Interviewer: How can a helical minibinder grip a patch of CheW where greasy strand residues lie among charged side chains?

Designer: It has to cover the nonpolar surface without burying polar groups that lack partners. The complexes discussed here are models, and every binding outcome is a prediction drawn from them.

Interviewer: The target is CheW: MYSKMEALSLRDDMGDKTAIAGQNTLQLIAFSIGEQTYGVEITTVREIRAWNGATPLPNTREFVRGVINLRGTIVPIFDLRARFGDGQTSPTKNHVVVVMSVGDKWVGILVDAVSDILTVSRDDIHNVPEGNSIDTELLNGIVTHDSRMVGLIDLHAVVVGAKMDG

The starting binder is: SEEEVEKEAKKELAELLLVNAEKLKEAGYSDVAIALELLKVGFKWFLEFFYGGDPNADIVFDVFWEFVDIILEHKDDAKELEEKIEEVKQ

Backbone model:
Amino acid sequence: MYSKMEALSLRDDMGDKTAIAGQNTLQLIAFSIGEQTYGVEITTVREIRAWNGATPLPNTREFVRGVINLRGTIVPIFDLRARFGDGQTSPTKNHVVVVMSVGDKWVGILVDAVSDILTVSRDDIHNVPEGNSIDTELLNGIVTHDSRMVGLIDLHAVVVGAKMDG
Amino acid sequence: SEEEVEKEAKKELAELLLVNAEKLKEAGYSDVAIALELLKVGFKWFLEFFYGGDPNADIVFDVFWEFVDIILEHKDDAKELEEKIEEVKQ
Repeated sequence: MYSKMEALSLRDDMGDKTAIAGQNTLQLIAFSIGEQTYGVEITTVREIRAWNGATPLPNTREFVRGVINLRGTIVPIFDLRARFGDGQTSPTKNHVVVVMSVGDKWVGILVDAVSDILTVSRDDIHNVPEGNSIDTELLNGIVTHDSRMVGLIDLHAVVVGAKMDG
Repeated sequence: SEEEVEKEAKKELAELLLVNAEKLKEAGYSDVAIALELLKVGFKWFLEFFYGGDPNADIVFDVFWEFVDIILEHKDDAKELEEKIEEVKQ
């Protein structure tokens, strides 16, 4: 079996050969909702699956899509588009569920696509300005990577409501 | 069988990572930079199966994630990292 090794294209030679201070970096799984890019720490991720439905729950908030059974664990699925107040996703098999740990629990978020692992410096993470938009309530910070803005998702805020109290 | 798919996926990913580690080392990348680039290489490899609709994508993800743990644990020592990747390949 031939592998893809010979066809693999490496990043630019001018890439960071000495690494941006590897001890002060964060690795993110990047995903999209529409034209917006968001990220979560790679260490919180437990599973990435194509959307294959969820069991609906009665009397839940609009952004709660239902639950799935992941190897015996019941995992609630949150529609992240709906959580941002941008209407419910019409999910297809091309949509993605990212399963993550939040405290002692596993939760899934429904997103449009996953795209990359990004390495960012913790020093490049900026506070989200407080404001009226729900985006500021659901993000832990903003970072620019390769000239693209990436919103860092506050998973606790997604799950429990408006925001995490300090 | 799923066991044979897993074994083949481990071998394929391990070989891909080892070849890339050598190329990056020859290009003068630091140990940490090598490790971080291998994360990206492995994720792109997983995504080809995932977006390609491969029925074994879940197994491929589990294989990729095993290597993520190895890479993050050994990111400061490329020689040790390569040894651990070689152990999984076997």

Where do they meet?

Designer: The binder's second and third helices lie against the target's strands. Binder F43, F46 and F61 gather around target I48, and binder Y51 hydrogen-bonds to the backbone of target V114. Each trial makes substitutions in the best binder so far, the parent sequence.

Interviewer: What does L36H + K75R do?

Designer: It is predicted to destabilize the complex severely, leaving no reliable binding pose. Binder L36, in the second helix, rests against target Q27, while loop residue K75 has no lasting contact. A polar ring may be a poor replacement for that leucine.

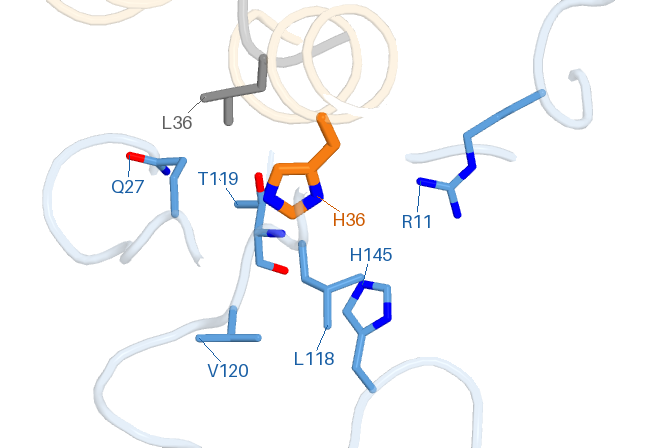
L36H is laid onto the parent's pose near target Q27 and T119, with the old side chain gray, the new one orange and target residues blue. Throughout, dashed lines are the polar contacts of just the one model drawn; the discussion ignores those that don't recur across predictions.

Interviewer: And L39M + L72W?

Designer: That comes out behind in the prediction. Binder L39 grazes target Q27 and I117, and L72, in the third helix, grazes target Q27 and T43. Methionine keeps only the brush with I117, tryptophan finds no stable partner, and the binder shifts. The indole may be too bulky here.

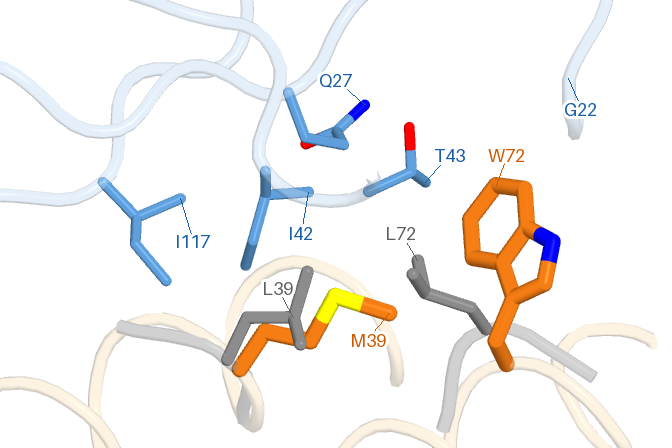
L39M + L72W is shown with target Q27, I42, T43 and I117.

Interviewer: What about L39E + L72I at the same positions?

Designer: It is computed to be unfavorable. Binder E39 gains a hydrogen bond to target Q27, binder K40 gains one to target T119, and I72 just brushes target T43. Those bonds may not repay the cost of stripping water from a carboxylate.

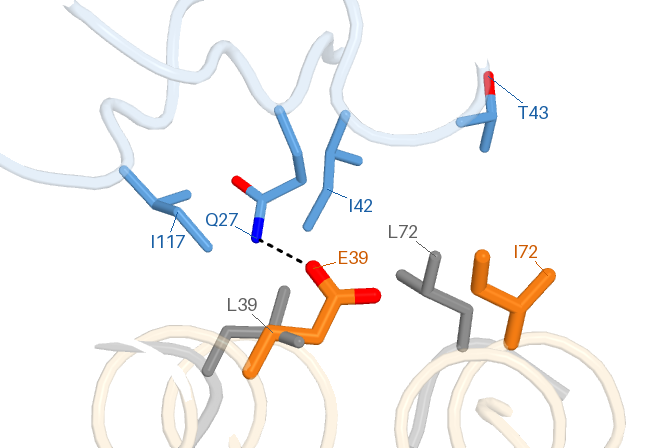
L39E + L72I is shown with target Q27, I42, T43 and I117.

Interviewer: How does K40R + L47Y + K75L fare?

Designer: It falls far behind in the prediction, with no dependable pose. Binder K40 only skims target I117, L47 skims target V114 and S115, and K75 has no steady partner. Tyrosine might crowd the strand, but such light contacts don't explain so large a loss.

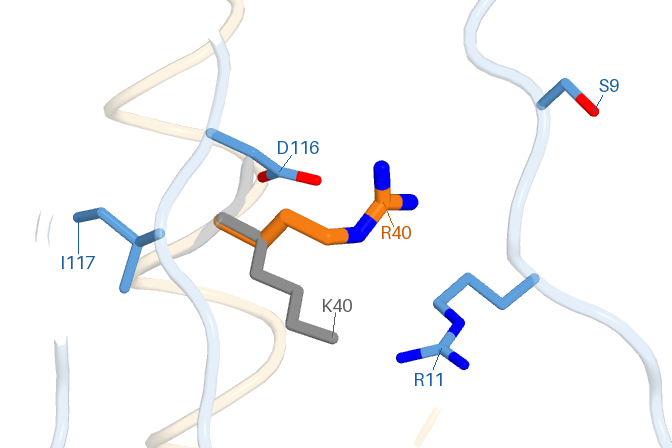
K40R is laid onto the parent's pose near target R11, D116 and I117.

Interviewer: What happens with F50L + L72F?

Designer: The pair is predicted to stabilize the complex and becomes the parent sequence. Binder F50 covers target I48, R49, A50 and V96; the smaller leucine keeps R49 and A50. Meanwhile binder F72 settles against target I42, Y51 gains target V96, and F43 gains target V114. Less bulk at one end and a nonpolar ring at the other may seat the helices better, though neither substitution can be credited alone.

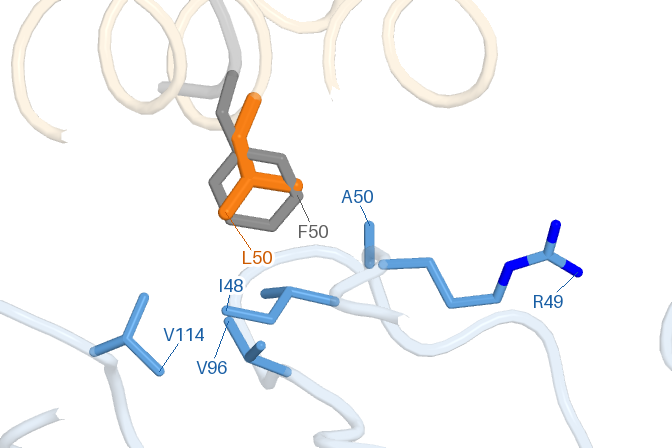
F50L is shown with target I48, R49, A50, V96 and V114.

Interviewer: And A27K + K44R?

Designer: The prediction is essentially unchanged, so the parent stays. Binder A27, in the first helix, has a backbone hydrogen bond to target K17, which K27 loses here. Binder R44 forms a salt bridge with target D116, where lysine had no steady contact. The gain and loss may cancel.

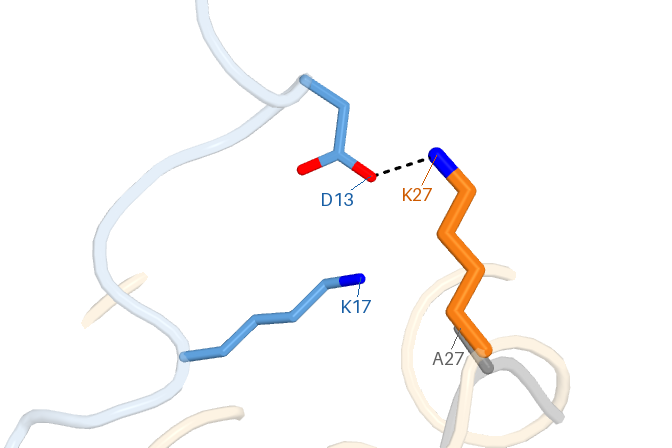
A27K is shown with target D13 and K17.

Interviewer: What comes of F46P + Y51L?

Designer: It is computed to be highly unfavorable, and no credible pose emerges. Binder F46 lies against target I48, while Y51 covers target V96 and V114 and bonds to the latter's backbone. Proline tends to break a helix, and leucine's side chain cannot hydrogen-bond, so either could be responsible.

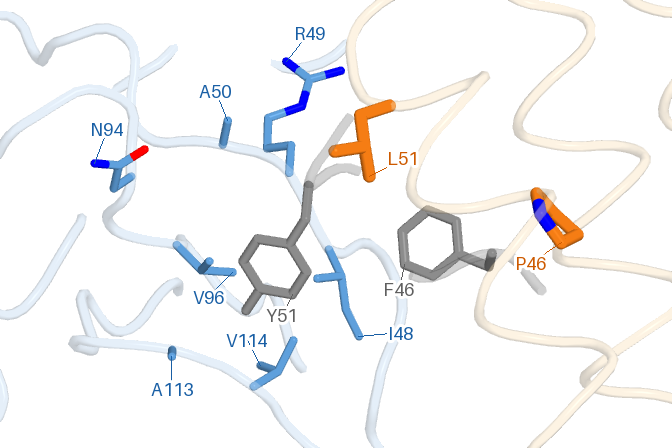
F46P + Y51L is laid onto the parent's pose near target I48, V96 and V114.

Interviewer: How about L50R + Y51V?

Designer: The prediction puts it far behind, without a trustworthy pose. Arginine would bring positive charge to where binder L50 meets target R49 and A50. Valine lacks the reach and hydroxyl that Y51 offers target V114. Both could plausibly hurt.

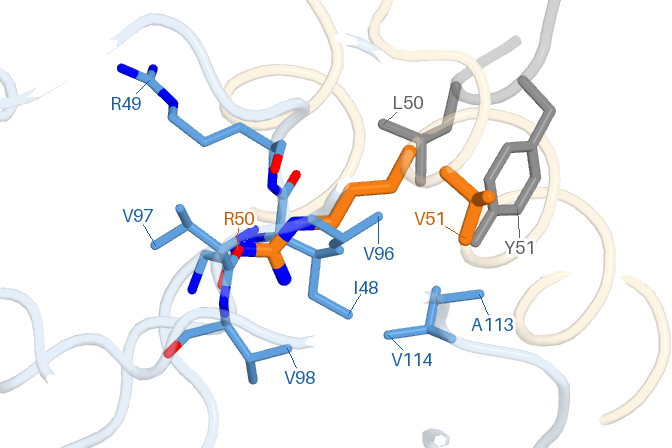
L50R + Y51V is laid onto the parent's pose near target R49, V96 and V114.

Interviewer: What does A27E + F46V + F72A give?

Designer: It is predicted to destabilize the complex. Binder E27 loses the bond to target K17 and only brushes target A7. The shorter V46 and A72 no longer reach target I48 and I42. As the binder shifts, its K44 pairs with target D116 and its W65 meets target I48, but binder L50, Y51 and F61 lose packing against target R49, V114 and R46, respectively. The small side chains probably leave too much uncovered.

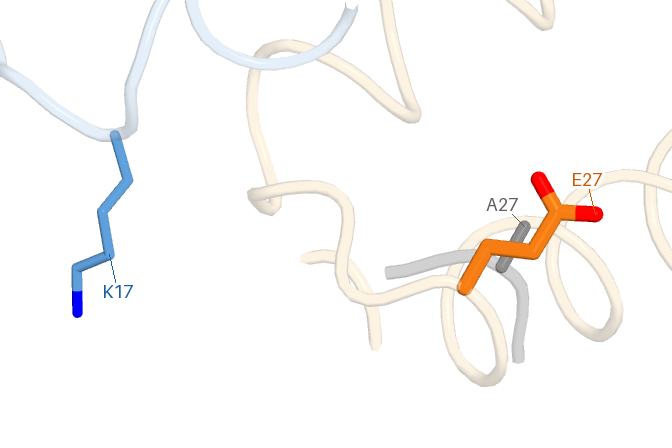
A27E is shown with target K17.

Interviewer: And L50E + W65M?

Designer: That is computed to be very unfavorable, with no convincing pose. Glutamate might seem a partner for target R49, but binder L50 makes nonpolar contact there and with target A50, where a charge could be costly. Methionine also replaces the broad ring of binder W65 over target I42 and V45. This trial cannot separate the two.

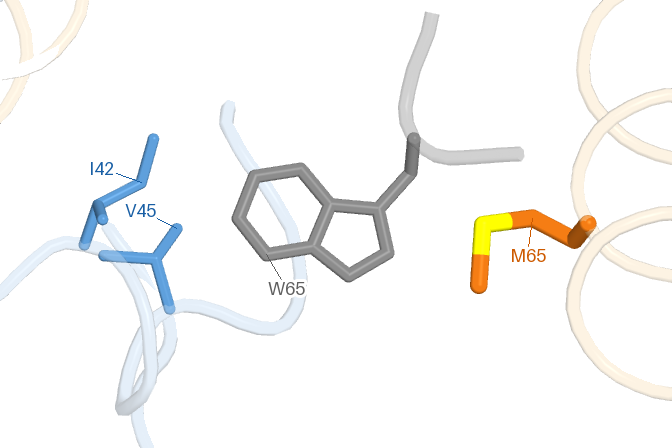
W65M is laid onto the parent's pose near target I42 and V45.

Interviewer: Where does L36N + F46W land?

Designer: Far behind in the prediction, with no settled pose. Asparagine puts a polar amide where binder L36 meets target Q27, and tryptophan enlarges the ring against target I48. Lost nonpolar contact and crowding are both possible causes.

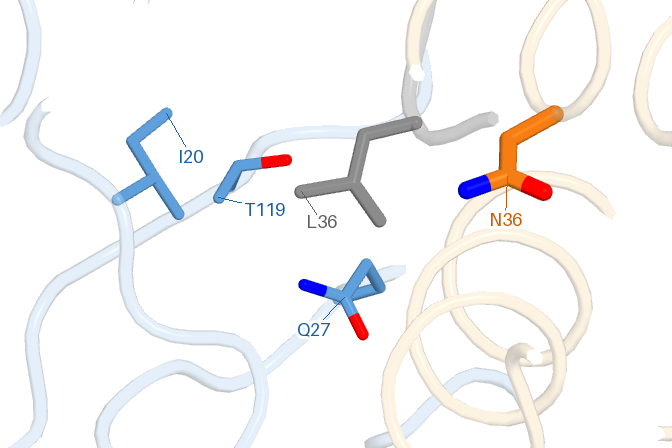
L36N is laid onto the parent's pose near target I20, Q27 and T119.

Interviewer: What about L36S + F61Y?

Designer: It is predicted to destabilize the complex greatly, and the pose is again uncertain. Serine is small and polar, unlike the leucine against target Q27. Binder F61 lies along target R46, E47 and I48, where an added hydroxyl might lack a partner. Each polar replacement of L36 has fared badly, though always alongside another substitution.

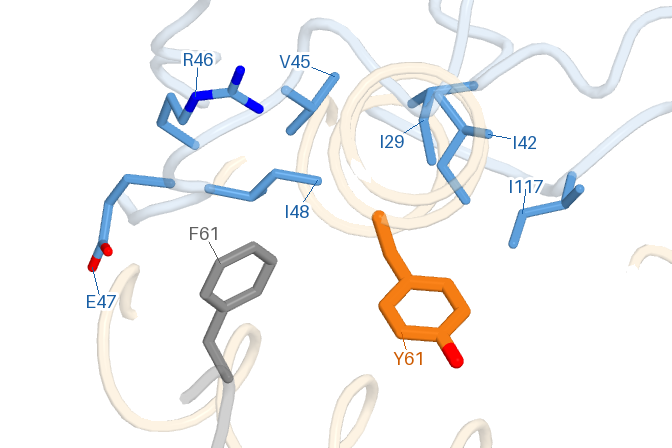
F61Y is laid onto the parent's pose near target R46, E47 and I48.

Interviewer: How does F43Y + F46W + F61E do?

Designer: It is computed to be strongly unfavorable and yields no reliable pose. All three binder phenylalanines touch target I48, and F43 also meets target I29, V114, D116 and I117. A hydroxyl, extra bulk and a negative charge near target E47 probably disrupt this nonpolar cluster.

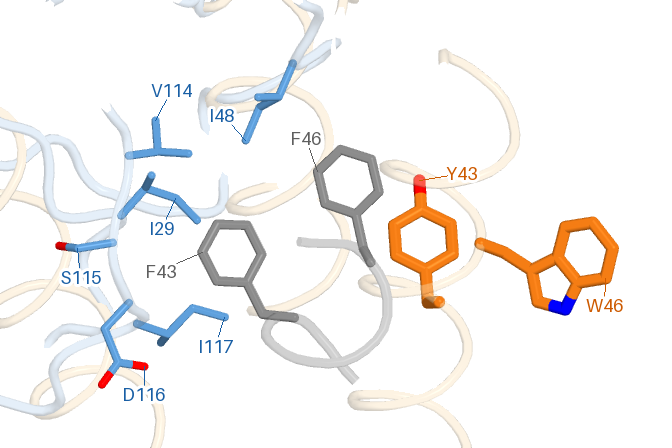
F43Y + F46W is laid onto the parent's pose near target I29, I48 and I117.

Interviewer: And Y29F + K40E + F46W?

Designer: It comes out behind in the prediction. Binder loop residue 29 moves from target K17 to R11 and M14. Binder E40 keeps lysine's contact with target I117 and forms a salt bridge with target K17, but sits near the like-charged target D116. Binder L24 and E37 gain contact with target M14, while L50 and F61 lose target R49 and R46. Peripheral gains may not repay central losses. W46 still rests on target I48, so tryptophan there need not abolish the pose.

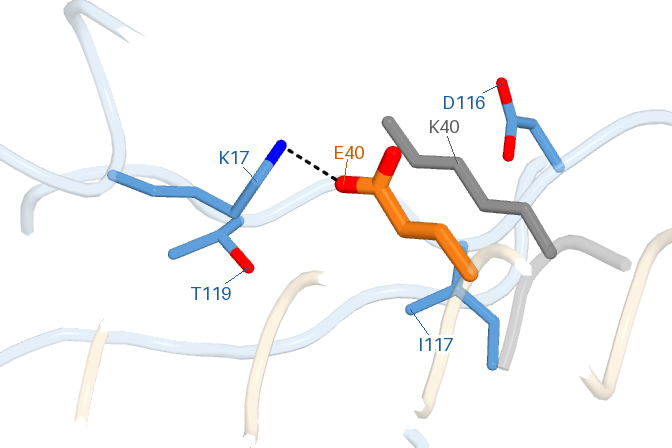
K40E is shown with target K17, D116 and I117.

Interviewer: What is the result of A27K + W65M + K75R?

Designer: It is computed to be favorable and becomes the parent sequence. Binder K27 keeps the backbone bond to target K17 and adds a salt bridge to target D12. M65 holds target I42 but gives up V45, and R75 brushes target A21 and G22. Elsewhere, binder F61 picks up target V45, F64 gains target I42 and V32 gains target I20, while F43 loses target V114. Flexible methionine may let its neighbors close in.

Each substitution appeared earlier without a gain, so context matters and none earns sole credit. Their tolerance here points to L36H and L50E as the likelier causes of those earlier losses.

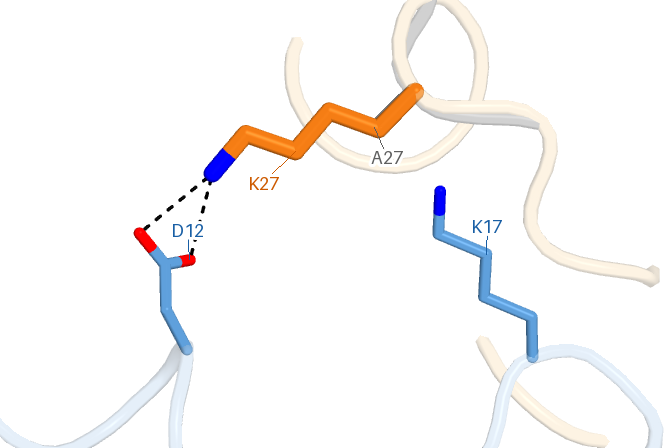
A27K is shown with target D12 and K17, with the old binder laid onto the new pose.

Interviewer: What about K23E + A33V?

Designer: It comes out about level in the prediction, and the parent stays. Binder E23 removes a like-charge encounter with target R11, but V33 loses alanine's contact with target K17. The binder shifts, its K27 and S30 lose hydrogen bonds to target K17, and its V32 leaves target I20. Relieved repulsion may offset those losses.

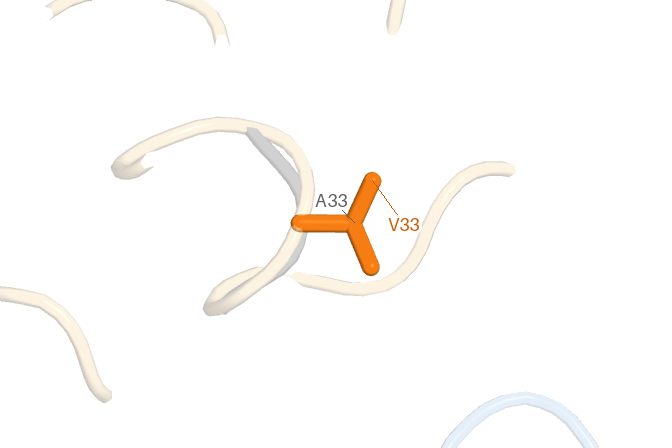
A33V is shown with the old binder laid onto the new pose and no target residue close enough to draw.

Interviewer: And E48H + F49Y?

Designer: The pair is predicted to destabilize the complex sharply, with no dependable pose. Binder E48 lies against target K4, whose charge may suit glutamate better than histidine. Binder F49 has no lasting target contact, so these contacts alone don't explain the size of the drop.

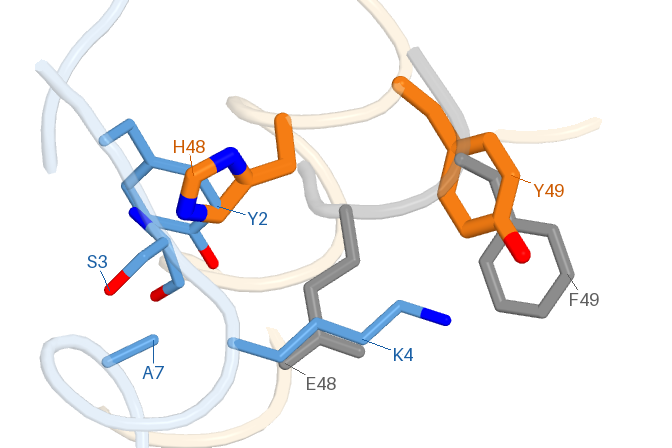
E48H + F49Y is laid onto the parent's pose near target Y2, S3, K4 and A7.

Interviewer: Which design is best overall?

Designer: The one carrying A27K + F50L + W65M + L72F + K75R, which is predicted to stabilize the complex relative to the start, with a confidently modeled interface.

Its sequence is: SEEEVEKEAKKELAELLLVNAEKLKEKGYSDVAIALELLKVGFKWFLEFLYGGDPNADIVFDVFMEFVDIIFEHRDDAKELEEKIEEVKQ

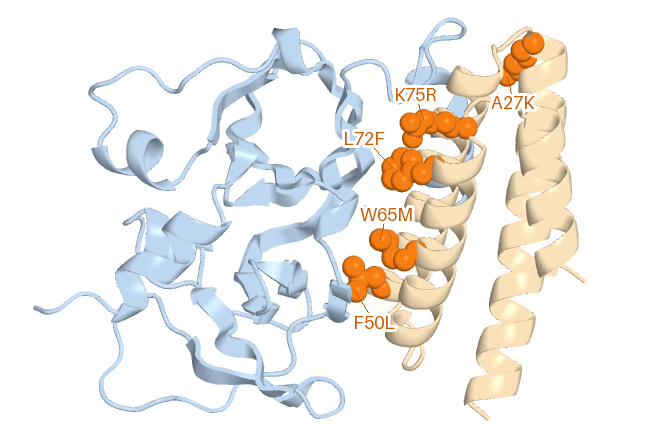
The whole final complex shows the target in pale blue, the binder in pale orange and side chains that differ from the start as orange spheres.

Interviewer: So what does CheW want from a binder?

Designer: The predictions favor a nonpolar center, with binder F43, F46 and F61 around target I48. Beside it, they favor Y51 bonding to the backbone of target V114, L50 against target R49 and A50, and L36 against target Q27. Target I42 is well served by binder F64, M65, V68 and F72. At the rim, binder K27 can pair with target D12, and E48 is best kept beside target K4.

Since substitutions always come in groups, these preferences are inferences. The predictions argue against polar residues at binder position 36, charge at 50 or 61, proline in the second helix, losing Y51, and shrinking the rings at 46 and 72. They also discourage trading central packing for an extra salt bridge.